A phenylalanine, exposed on a helix among charged side chains, marks the binding site on this target, the transcription elongation factor GreA/GreB C-terminal domain-containing protein from Pararcticibacter amylolyticus.

Target sequence: MVRETRLILTETDFRLLTEFLMEDLHMPVYNRKKLQWKLKTARIVDKEWLPLNVVTTNSNVLVLNTTKNQTFTVHIVSPEDYDGSSHQILVSDPLAVALLGYSRGEDVECELPSGINRLKVLSVCQLSTGEVLV

The starting design is a 69-residue minibinder: QIEKLERLLAFIFFLARQQLRQVAYDKRENGDASESYERLQSYVRIAARVFAELRRARRRRRRRRRRRQ

Backbone model:
């Protein structure tokens, strides 16, 4: 019996993460290995078939950092959509790299400057193209 | 631009090659490679799109060279 969480990426997110993997020289080894694993194992689907509870670019994600017992929201954007709005993070951000492809209810570990942090995806709101939160 | 697409395509081929071995393994050991074959098809589809982009970029560079000569 396979017990693995199945990660799901859109083709766009797959390409963005792959480009970042090839171009980033400063990624912590822990995060790089997890990204490589994600790219090798994720199911790749077209956007229209992506389940609504999956973290993708252009989504708002409510996250619980269980290591610090802190809850926060991030808006994951591609570089072309980044404008510095509140809560925006680029797909190259360690949080975005860690979260992309996971679904609501799942846990993921990520190395941040403070060390390994455990994150739980509490909710995902996938946005239409051009939709902005205020 | 062209170099980025070439590296991306090479990486996707690397993943596809590894996935082909997984398909063979799953067929031999489990008698069913449908899931692993589906992932292989995804890599092939993405590679084809990247290759088409690369062909267009190379064609544009050749046309620019001719106009300058």
């Amino acid at each position: 019996m396979v017990r693995e969480t199945r990660l799901i990426l859109t083709e766009t997110d797959f390409r963005l993460l792959t480009e970042f993997l090839m171009e980033d020289l400063h990624m912590p080894v822990y995060n790089r290995k997890k990204l490589q694993w994600k790219l090798k194992t994720a199911r790749i689907v077209d956007k229209e078939w992506l389940p609504l509870n999956v973290v993708t670019t252009n989504s708002n994600v409510l996250v619980l950092n269980t290591t610090k017992n802190q809850t926060f929201t991030v808006h994951i954007v591609s570089p072309e959509d980044y404008d510095g709005s509140s809560h925006q993070i680029l797909v190259s951000d360690p949080l975005a790299v860690a979260l992309l492809g996971y679904s609501r209810g799942e846990d993921v570990e990520c190395e941040l400057p403070s060390g390994i942090n455990r994150l739980k995806v509490l909710s995902v709101c996938q946005l239409s193209t051009g939709e902005v939160l205020v | 631009q062209i170099e980025k697409l070439e590296r991306l395509l090479a990486f996707i081929f690397f993943l596809a090659r590894q996935q082909l071995r997984q398909v063979a393994y799953d067929k031999r050991e489990n008698g069913d490679a449908s899931e692993s074959y589906e992932r292989l098809q995804s890599y092939v589809r993405i590679a084809a799109r990247v290759f088409a982009e690369l062909r267009r970029a190379r064609r544009r560079r050749r046309r620019r060279r001719r106009r300058r000569q």

The binder's first helix lies against target residues including Phe14, Thr18 and Met22. Its second helix reaches the target's Phe14 and Ile44 and pairs with the charges around them. Each step makes one substitution in the parent, the best design up to that point. All structures and effects on binding described here come from computation, and none is measured.

## Step 1: Phe14

What does leucine in place of Phe14 do in the binder's first helix?

Result: The variant ranks lower and is dropped. The phenylalanine has no lasting contact with the target, yet the leucine variant cannot be placed with confidence. The contacts do not explain this loss.

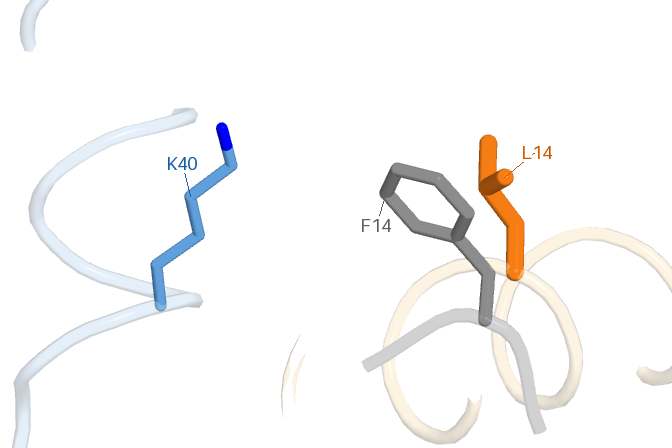
Leucine in place of binder Phe14, near target Lys40, with the old side chain gray, the new one orange and the target's residues blue. Throughout, dashed lines are the polar contacts of just the one model drawn; the text goes by what most predictions agree on, which may be fewer bonds.

## Step 2: Glu53

How does tyrosine fare in place of Glu53, on the binder's second helix?

Result: Predicted binding is reduced. The glutamate forms a salt bridge with target Arg15, and with tyrosine no reliable complex emerges. A neutral ring probably cannot stand in for the negative charge.

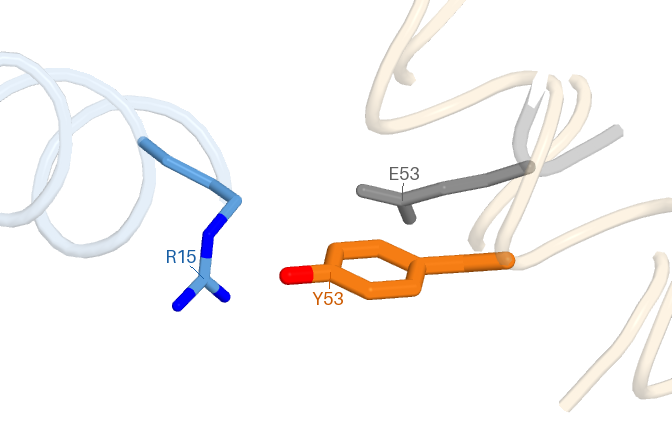
Tyrosine in place of binder Glu53, with target Arg15.

## Step 3: Lys4

What happens with arginine in place of the binder's Lys4?

Result: Predicted binding is essentially unchanged, so the parent keeps lysine. Either side chain reaches from the first helix to form a salt bridge with target Glu23, suggesting that the exact shape of the positive group matters little.

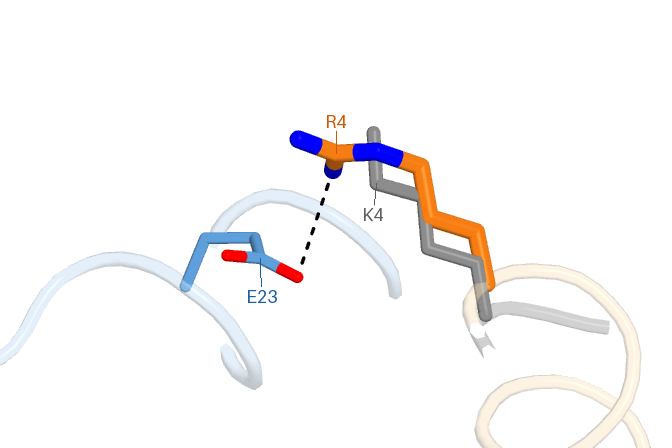
Arginine in place of binder Lys4, with target Glu23.

## Step 4: Phe11

What is the effect of glutamine in place of Phe11 in the binder's first helix?

Result: Predicted affinity decreases. The phenylalanine rests against target Thr18 and Leu21, whereas the glutamine variant has no dependable placement. A polar amide is likely a poor replacement for a broad hydrophobic ring on this surface.

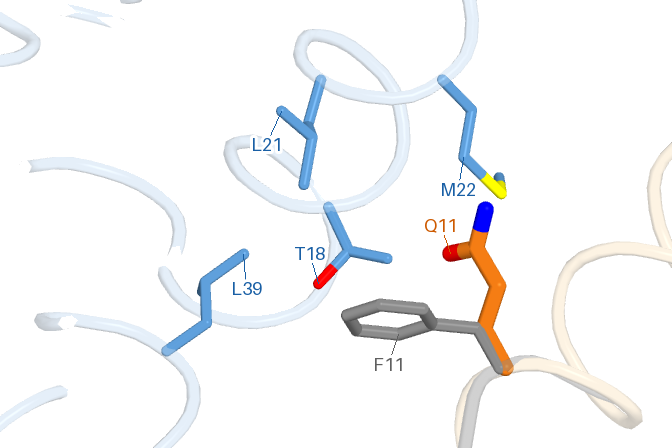
Glutamine in place of binder Phe11, overlaid on the parent's pose, with target Thr18, Leu21, Met22 and Leu39.

## Step 5: Arg49

What follows from serine in place of Arg49 in the binder's second helix?

Result: The substitution is predicted to be tolerated, but is not adopted. Serine gives up the arginine's packing and salt bridge with target Glu11. Binder Arg45 takes over that pairing and binder Val50 meets target Arg15, which may compensate, although some contacts elsewhere lapse.

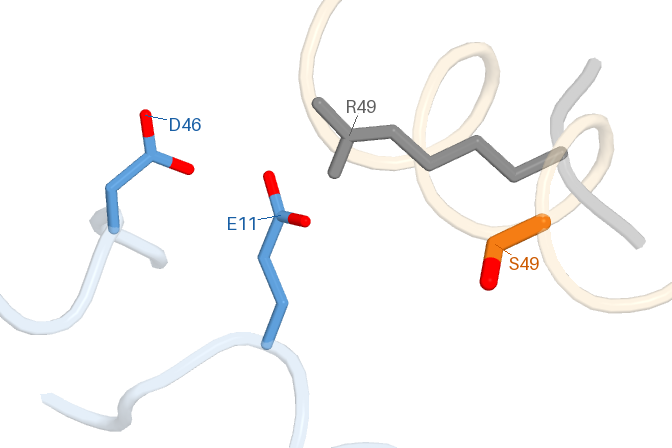
Serine in place of binder Arg49, with target Glu11 and Asp46.

## Step 6: Glu53

How does the binder respond to lysine in place of Glu53?

Result: This is a predicted loss. Lysine puts a positive charge where glutamate pairs with target Arg15, and the modelled complex becomes uncertain. Together with the tyrosine variant, this points to a preference for an acid here.

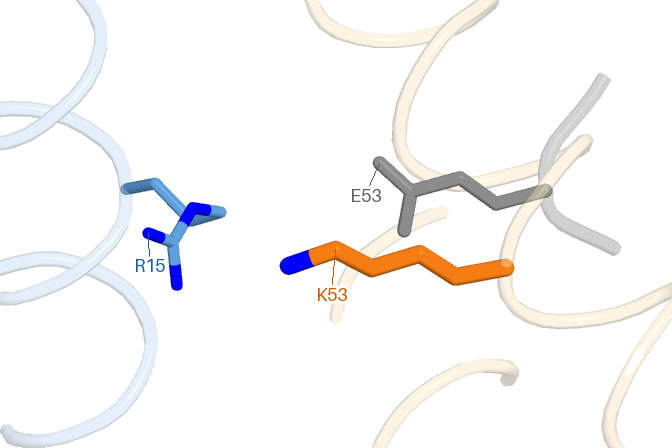
Lysine in place of binder Glu53, with target Arg15.

## Step 7: Arg39

What does tyrosine in place of Arg39 do in the binder's second helix?

Result: The variant ranks about level with the parent, which stays. Arginine touches target Thr41 and hydrogen bonds to its backbone, but lies near the like charge of target Arg6. Tyrosine preserves the Thr41 contacts, hydrogen bonds to Arg6 and lies against target Arg6, Ala42 and Arg43. A long hydrogen bond donor of either kind seems to serve.

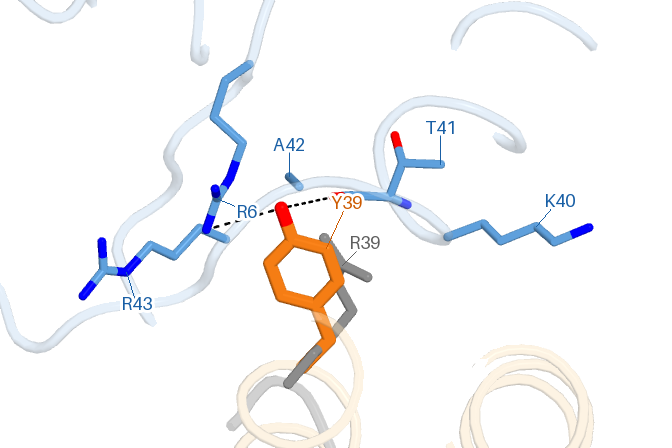
Tyrosine in place of binder Arg39, with target Arg6 and Lys40 through Arg43.

## Step 8: Arg49

What about asparagine in place of the binder's Arg49?

Result: Predicted affinity holds about steady, and arginine remains. Asparagine only grazes target Glu11, the arginine's salt bridge partner. As with serine, the pairing from this position appears dispensable.

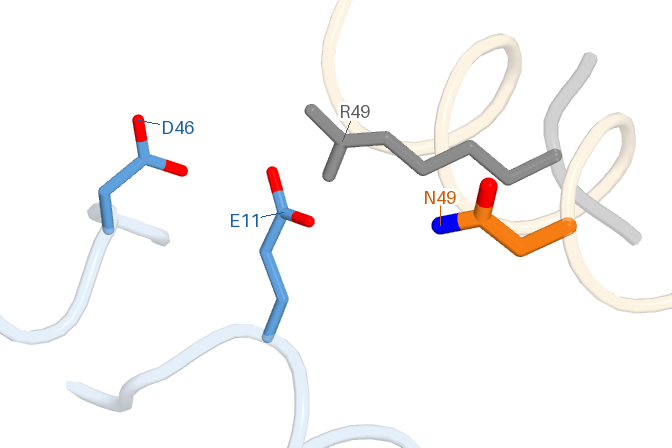
Asparagine in place of binder Arg49, with target Glu11 and Asp46.

## Step 9: Arg39

How does serine fare in place of the binder's Arg39?

Result: It is predicted to be damaging, and no trustworthy binding arrangement is found. Serine can donate a hydrogen bond, but is probably too short to reach the backbone of target Thr41 as arginine and tyrosine do.

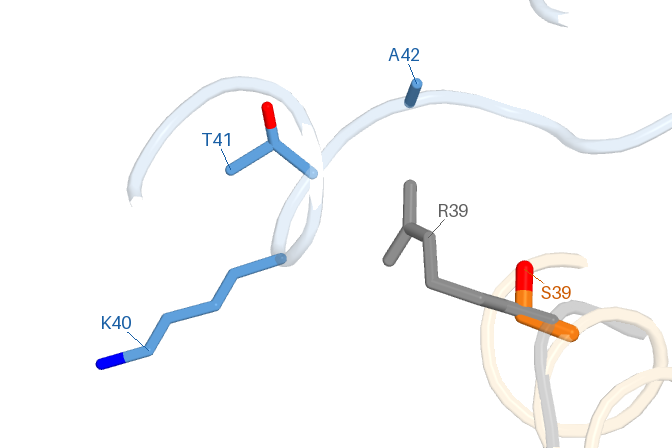
Serine in place of binder Arg39, overlaid on the parent's pose, with target Lys40, Thr41 and Ala42.

## Step 10: Ser42

What happens with alanine in place of Ser42 in the binder's second helix?

Result: Predicted binding is improved, and the variant becomes the parent. Both residues sit against target Ile44, but alanine has no hydroxyl and favors a helix, which may suit this hydrophobic spot better. Among other shifts, binder Arg39 gains hydrogen bonds to the backbone of target Leu39 and Ala42, binder Arg45 pairs with target Glu11, and binder Ile46 leaves target Ile44.

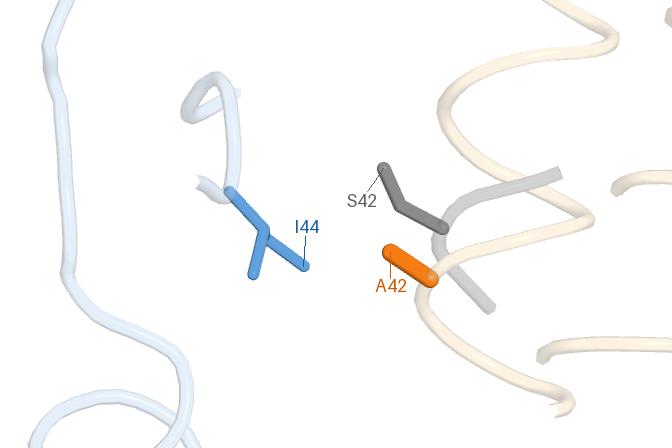
Alanine in place of binder Ser42, with target Ile44.

## Step 11: Leu8

What is the effect of threonine in place of Leu8 in the binder's first helix?

Result: This is a predicted gain, and it is carried forward. Leucine contacts target Arg15, Thr18, Glu19 and Met22, while threonine meets only Glu19. Binder Arg7 now reaches Met22, and binder Phe11 regains target Leu21, a contact lost in the previous step. A small polar residue may fit better beside the target's charges, though the contacts alone do not settle the reason.

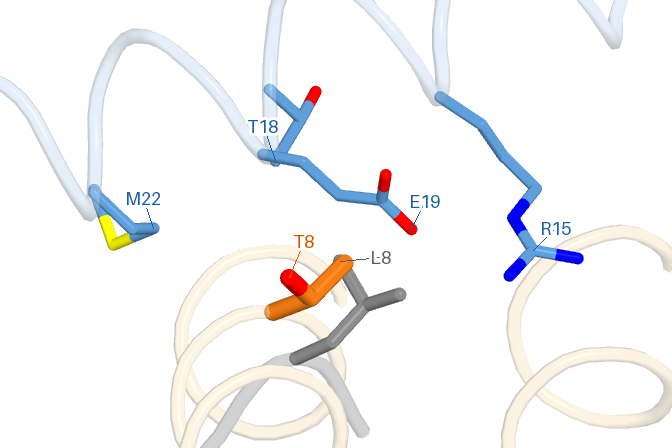
Threonine in place of binder Leu8, with target Arg15, Thr18, Glu19 and Met22.

## Step 12: Ile12

What follows from phenylalanine in place of Ile12 in the binder's first helix?

Result: Predicted affinity increases greatly, making this the new parent. Isoleucine touches only target Phe14, whereas the ring spreads across target Phe14, Arg15 and Thr18, plausibly covering that helix face more fully. Binder Thr8 also gains a hydrogen bond to target Glu19, although binder Arg7, Phe11 and Leu15 give up some packing.

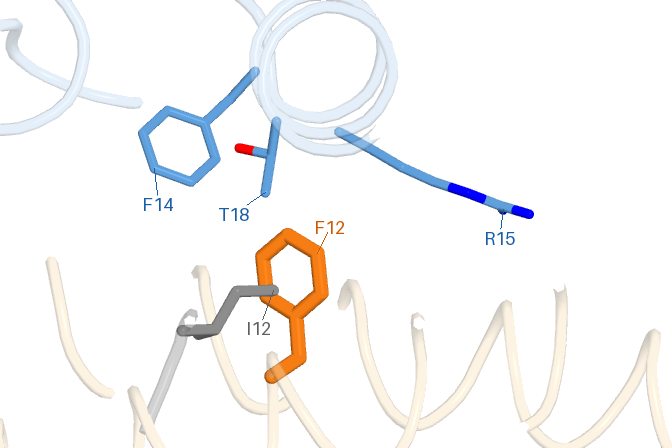
Phenylalanine in place of binder Ile12, with target Phe14, Arg15 and Thr18.

## Step 13: Ile2

What does valine do in place of the binder's Ile2?

Result: Predicted binding is about the same, and the parent stands. At the start of the first helix, neither residue makes sustained contact with the target, so trimming the side chain probably leaves the interface alone.

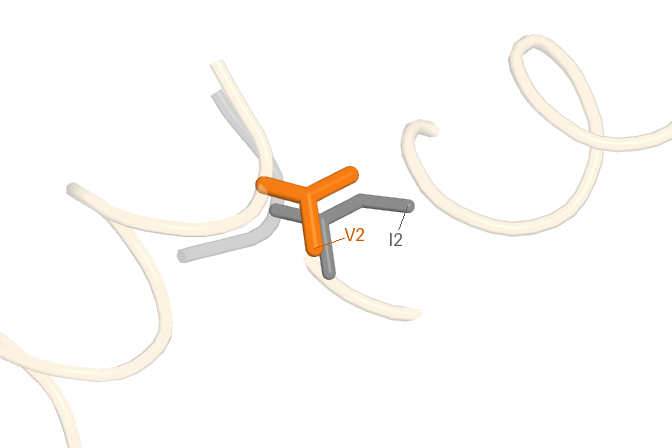
Valine in place of binder Ile2, with no target residue near enough to draw.

## Step 14: Arg45

How does glutamine fare in place of Arg45 in the binder's second helix?

Result: The variant ranks far lower. In the parent, arginine lies along target Glu11 and forms a salt bridge with it. With neutral glutamine the binder's placement is unresolved, suggesting that this pairing, absent from the starting design, has become an anchor.

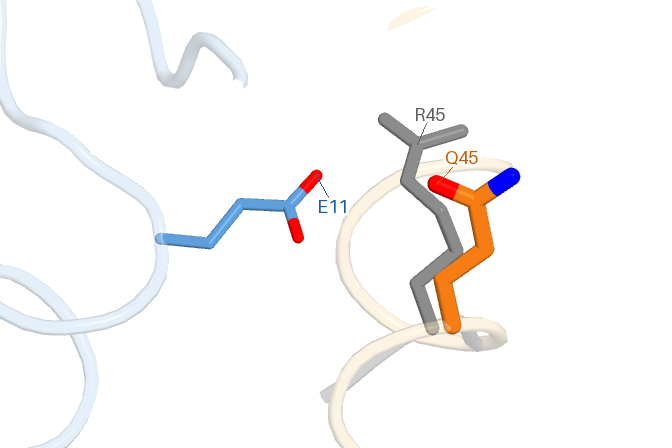
Glutamine in place of binder Arg45, overlaid on the parent's pose, with target Glu11.

## Step 15: Leu15

What happens with tyrosine in place of Leu15 in the binder's first helix?

Result: Predicted binding is reduced. Both side chains merely brush target Phe14, so the larger ring adds no real packing. Binder Arg39 is no longer close to the like charge of target Arg6, which should if anything help, leaving the loss unexplained.

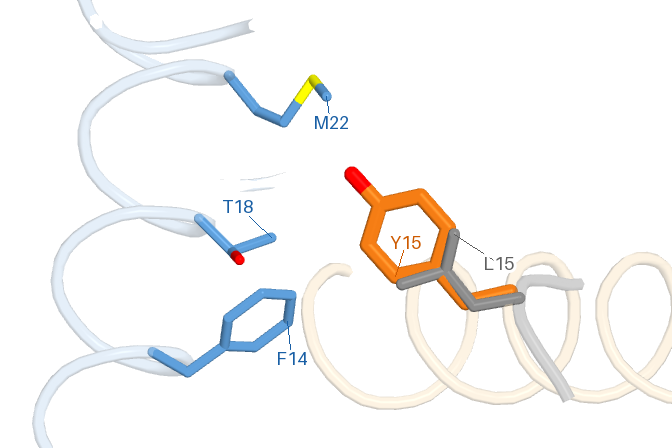
Tyrosine in place of binder Leu15, with target Phe14, Thr18 and Met22.

## Step 16: Glu38

What about glutamine in place of Glu38 in the binder's second helix?

Result: It is predicted to be tolerated, without displacing the parent. The salt bridge with target Arg43 dwindles to a glancing touch. That charge pair apparently contributes little, as is common when water competes for both partners.

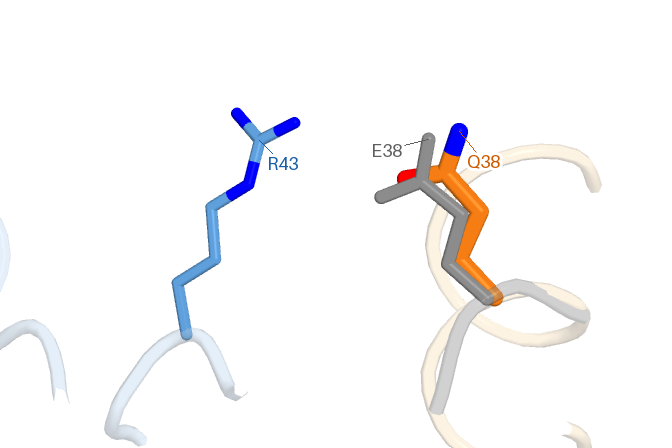
Glutamine in place of binder Glu38, with target Arg43.

## Step 17: Arg39

How does the binder respond to phenylalanine in place of Arg39?

Result: Predicted affinity decreases sharply. Arginine now hydrogen bonds to the backbone of target Leu39, Lys40 and Ala42 and leans on target Ile44. Phenylalanine's ring cannot form those bonds, and no convincing complex results. The tolerance of tyrosine suggests that its hydroxyl matters, though that variant has a different parent.

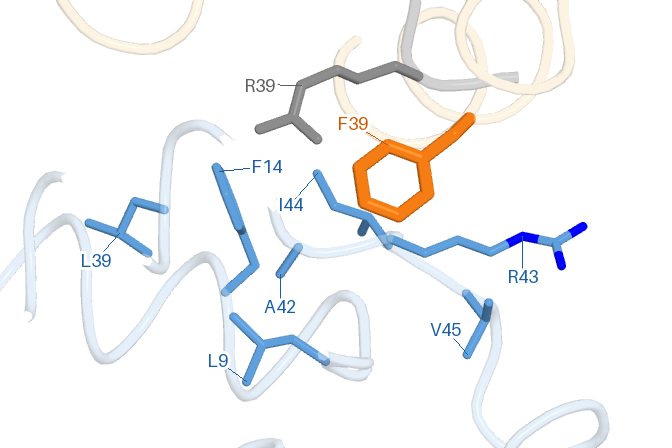
Phenylalanine in place of binder Arg39, overlaid on the parent's pose, with target residues including Leu39, Ala42 and Ile44.

## Step 18: Leu5

What is the effect of glutamate in place of Leu5 in the binder's first helix?

Result: The variant ranks lower. Leucine lightly touches target Arg15, while glutamate finds no steady partner despite that nearby positive charge. Salt bridges appear between binder Lys4 and target Glu19 and between binder Arg45 and target Asp46, so the contacts give no clear cause for the loss.

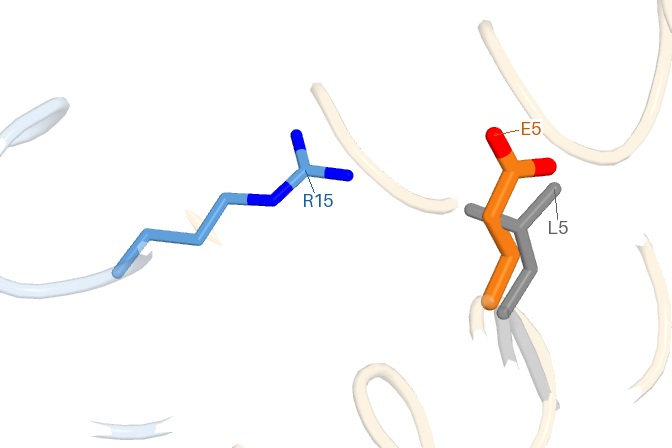
Glutamate in place of binder Leu5, with target Arg15.

## Step 19: Ile46

What does arginine in place of Ile46 do in the binder's second helix?

Result: It brings a large predicted loss. Isoleucine nestles against target Glu11 and Arg15, and the arginine variant cannot be positioned reliably. Although arginine could in principle pair with Glu11, it may crowd the site and repel Arg15.

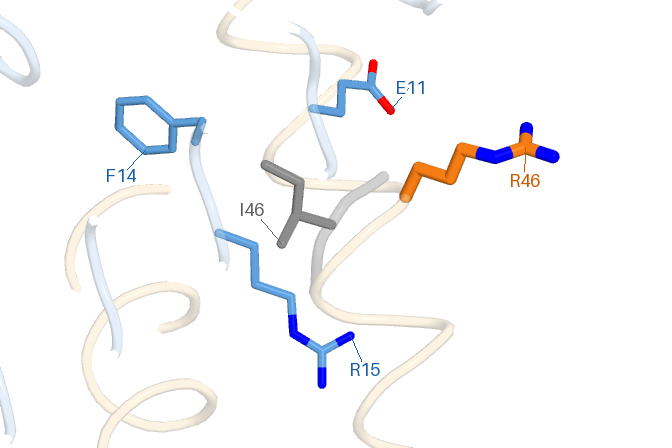
Arginine in place of binder Ile46, overlaid on the parent's pose, with target Glu11, Phe14 and Arg15.

## The best design

The design from step 12 is the best overall and ranks far higher than the start. It carries threonine in place of Leu8, phenylalanine in place of Ile12 and alanine in place of Ser42, and its interface is predicted with confidence.

Final sequence: QIEKLERTLAFFFFLARQQLRQVAYDKRENGDASESYERLQAYVRIAARVFAELRRARRRRRRRRRRRQ

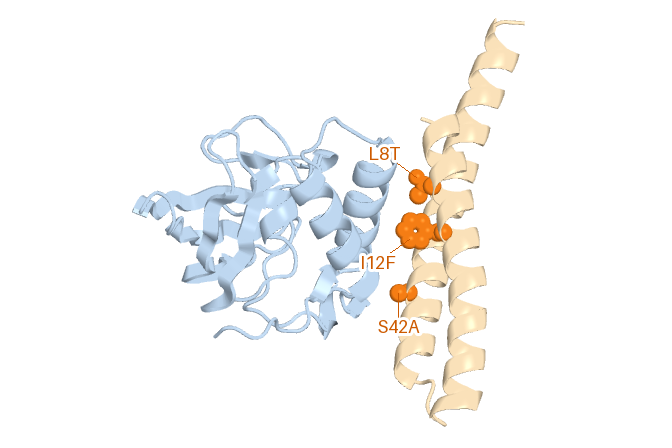
The final complex, with the target pale blue, the binder pale orange and the side chains that differ from the start as orange spheres.

## What does this target want from a binder?

On the binder's first helix, the predictions favor aromatic rings at positions 11 and 12, together covering target Phe14, Arg15, Thr18 and Met22. They also favor a small polar threonine over leucine at position 8, beside target Glu19.

On the second helix, they favor alanine at position 42 against target Ile44, and hydrophobic isoleucine at 46. Position 39 appears to need a long hydrogen bond donor that reaches the target's backbone. The charges that seem to matter most are a positive one at 45 for target Glu11 and a negative one at 53 for target Arg15. Binder Tyr43 contacts target Phe14 and Ile44 in both the starting and final designs, but no step tests it.

Binder positions 2, 4, 38 and 49 accept the substitutions tried with little predicted effect. The predictions argue against removing the charge at 45 or 53, a short or purely hydrophobic residue at 39, a polar one at 11, and arginine at 46. They also favor keeping binder Leu5, Phe14 and Leu15, even though these make little or no contact with the target.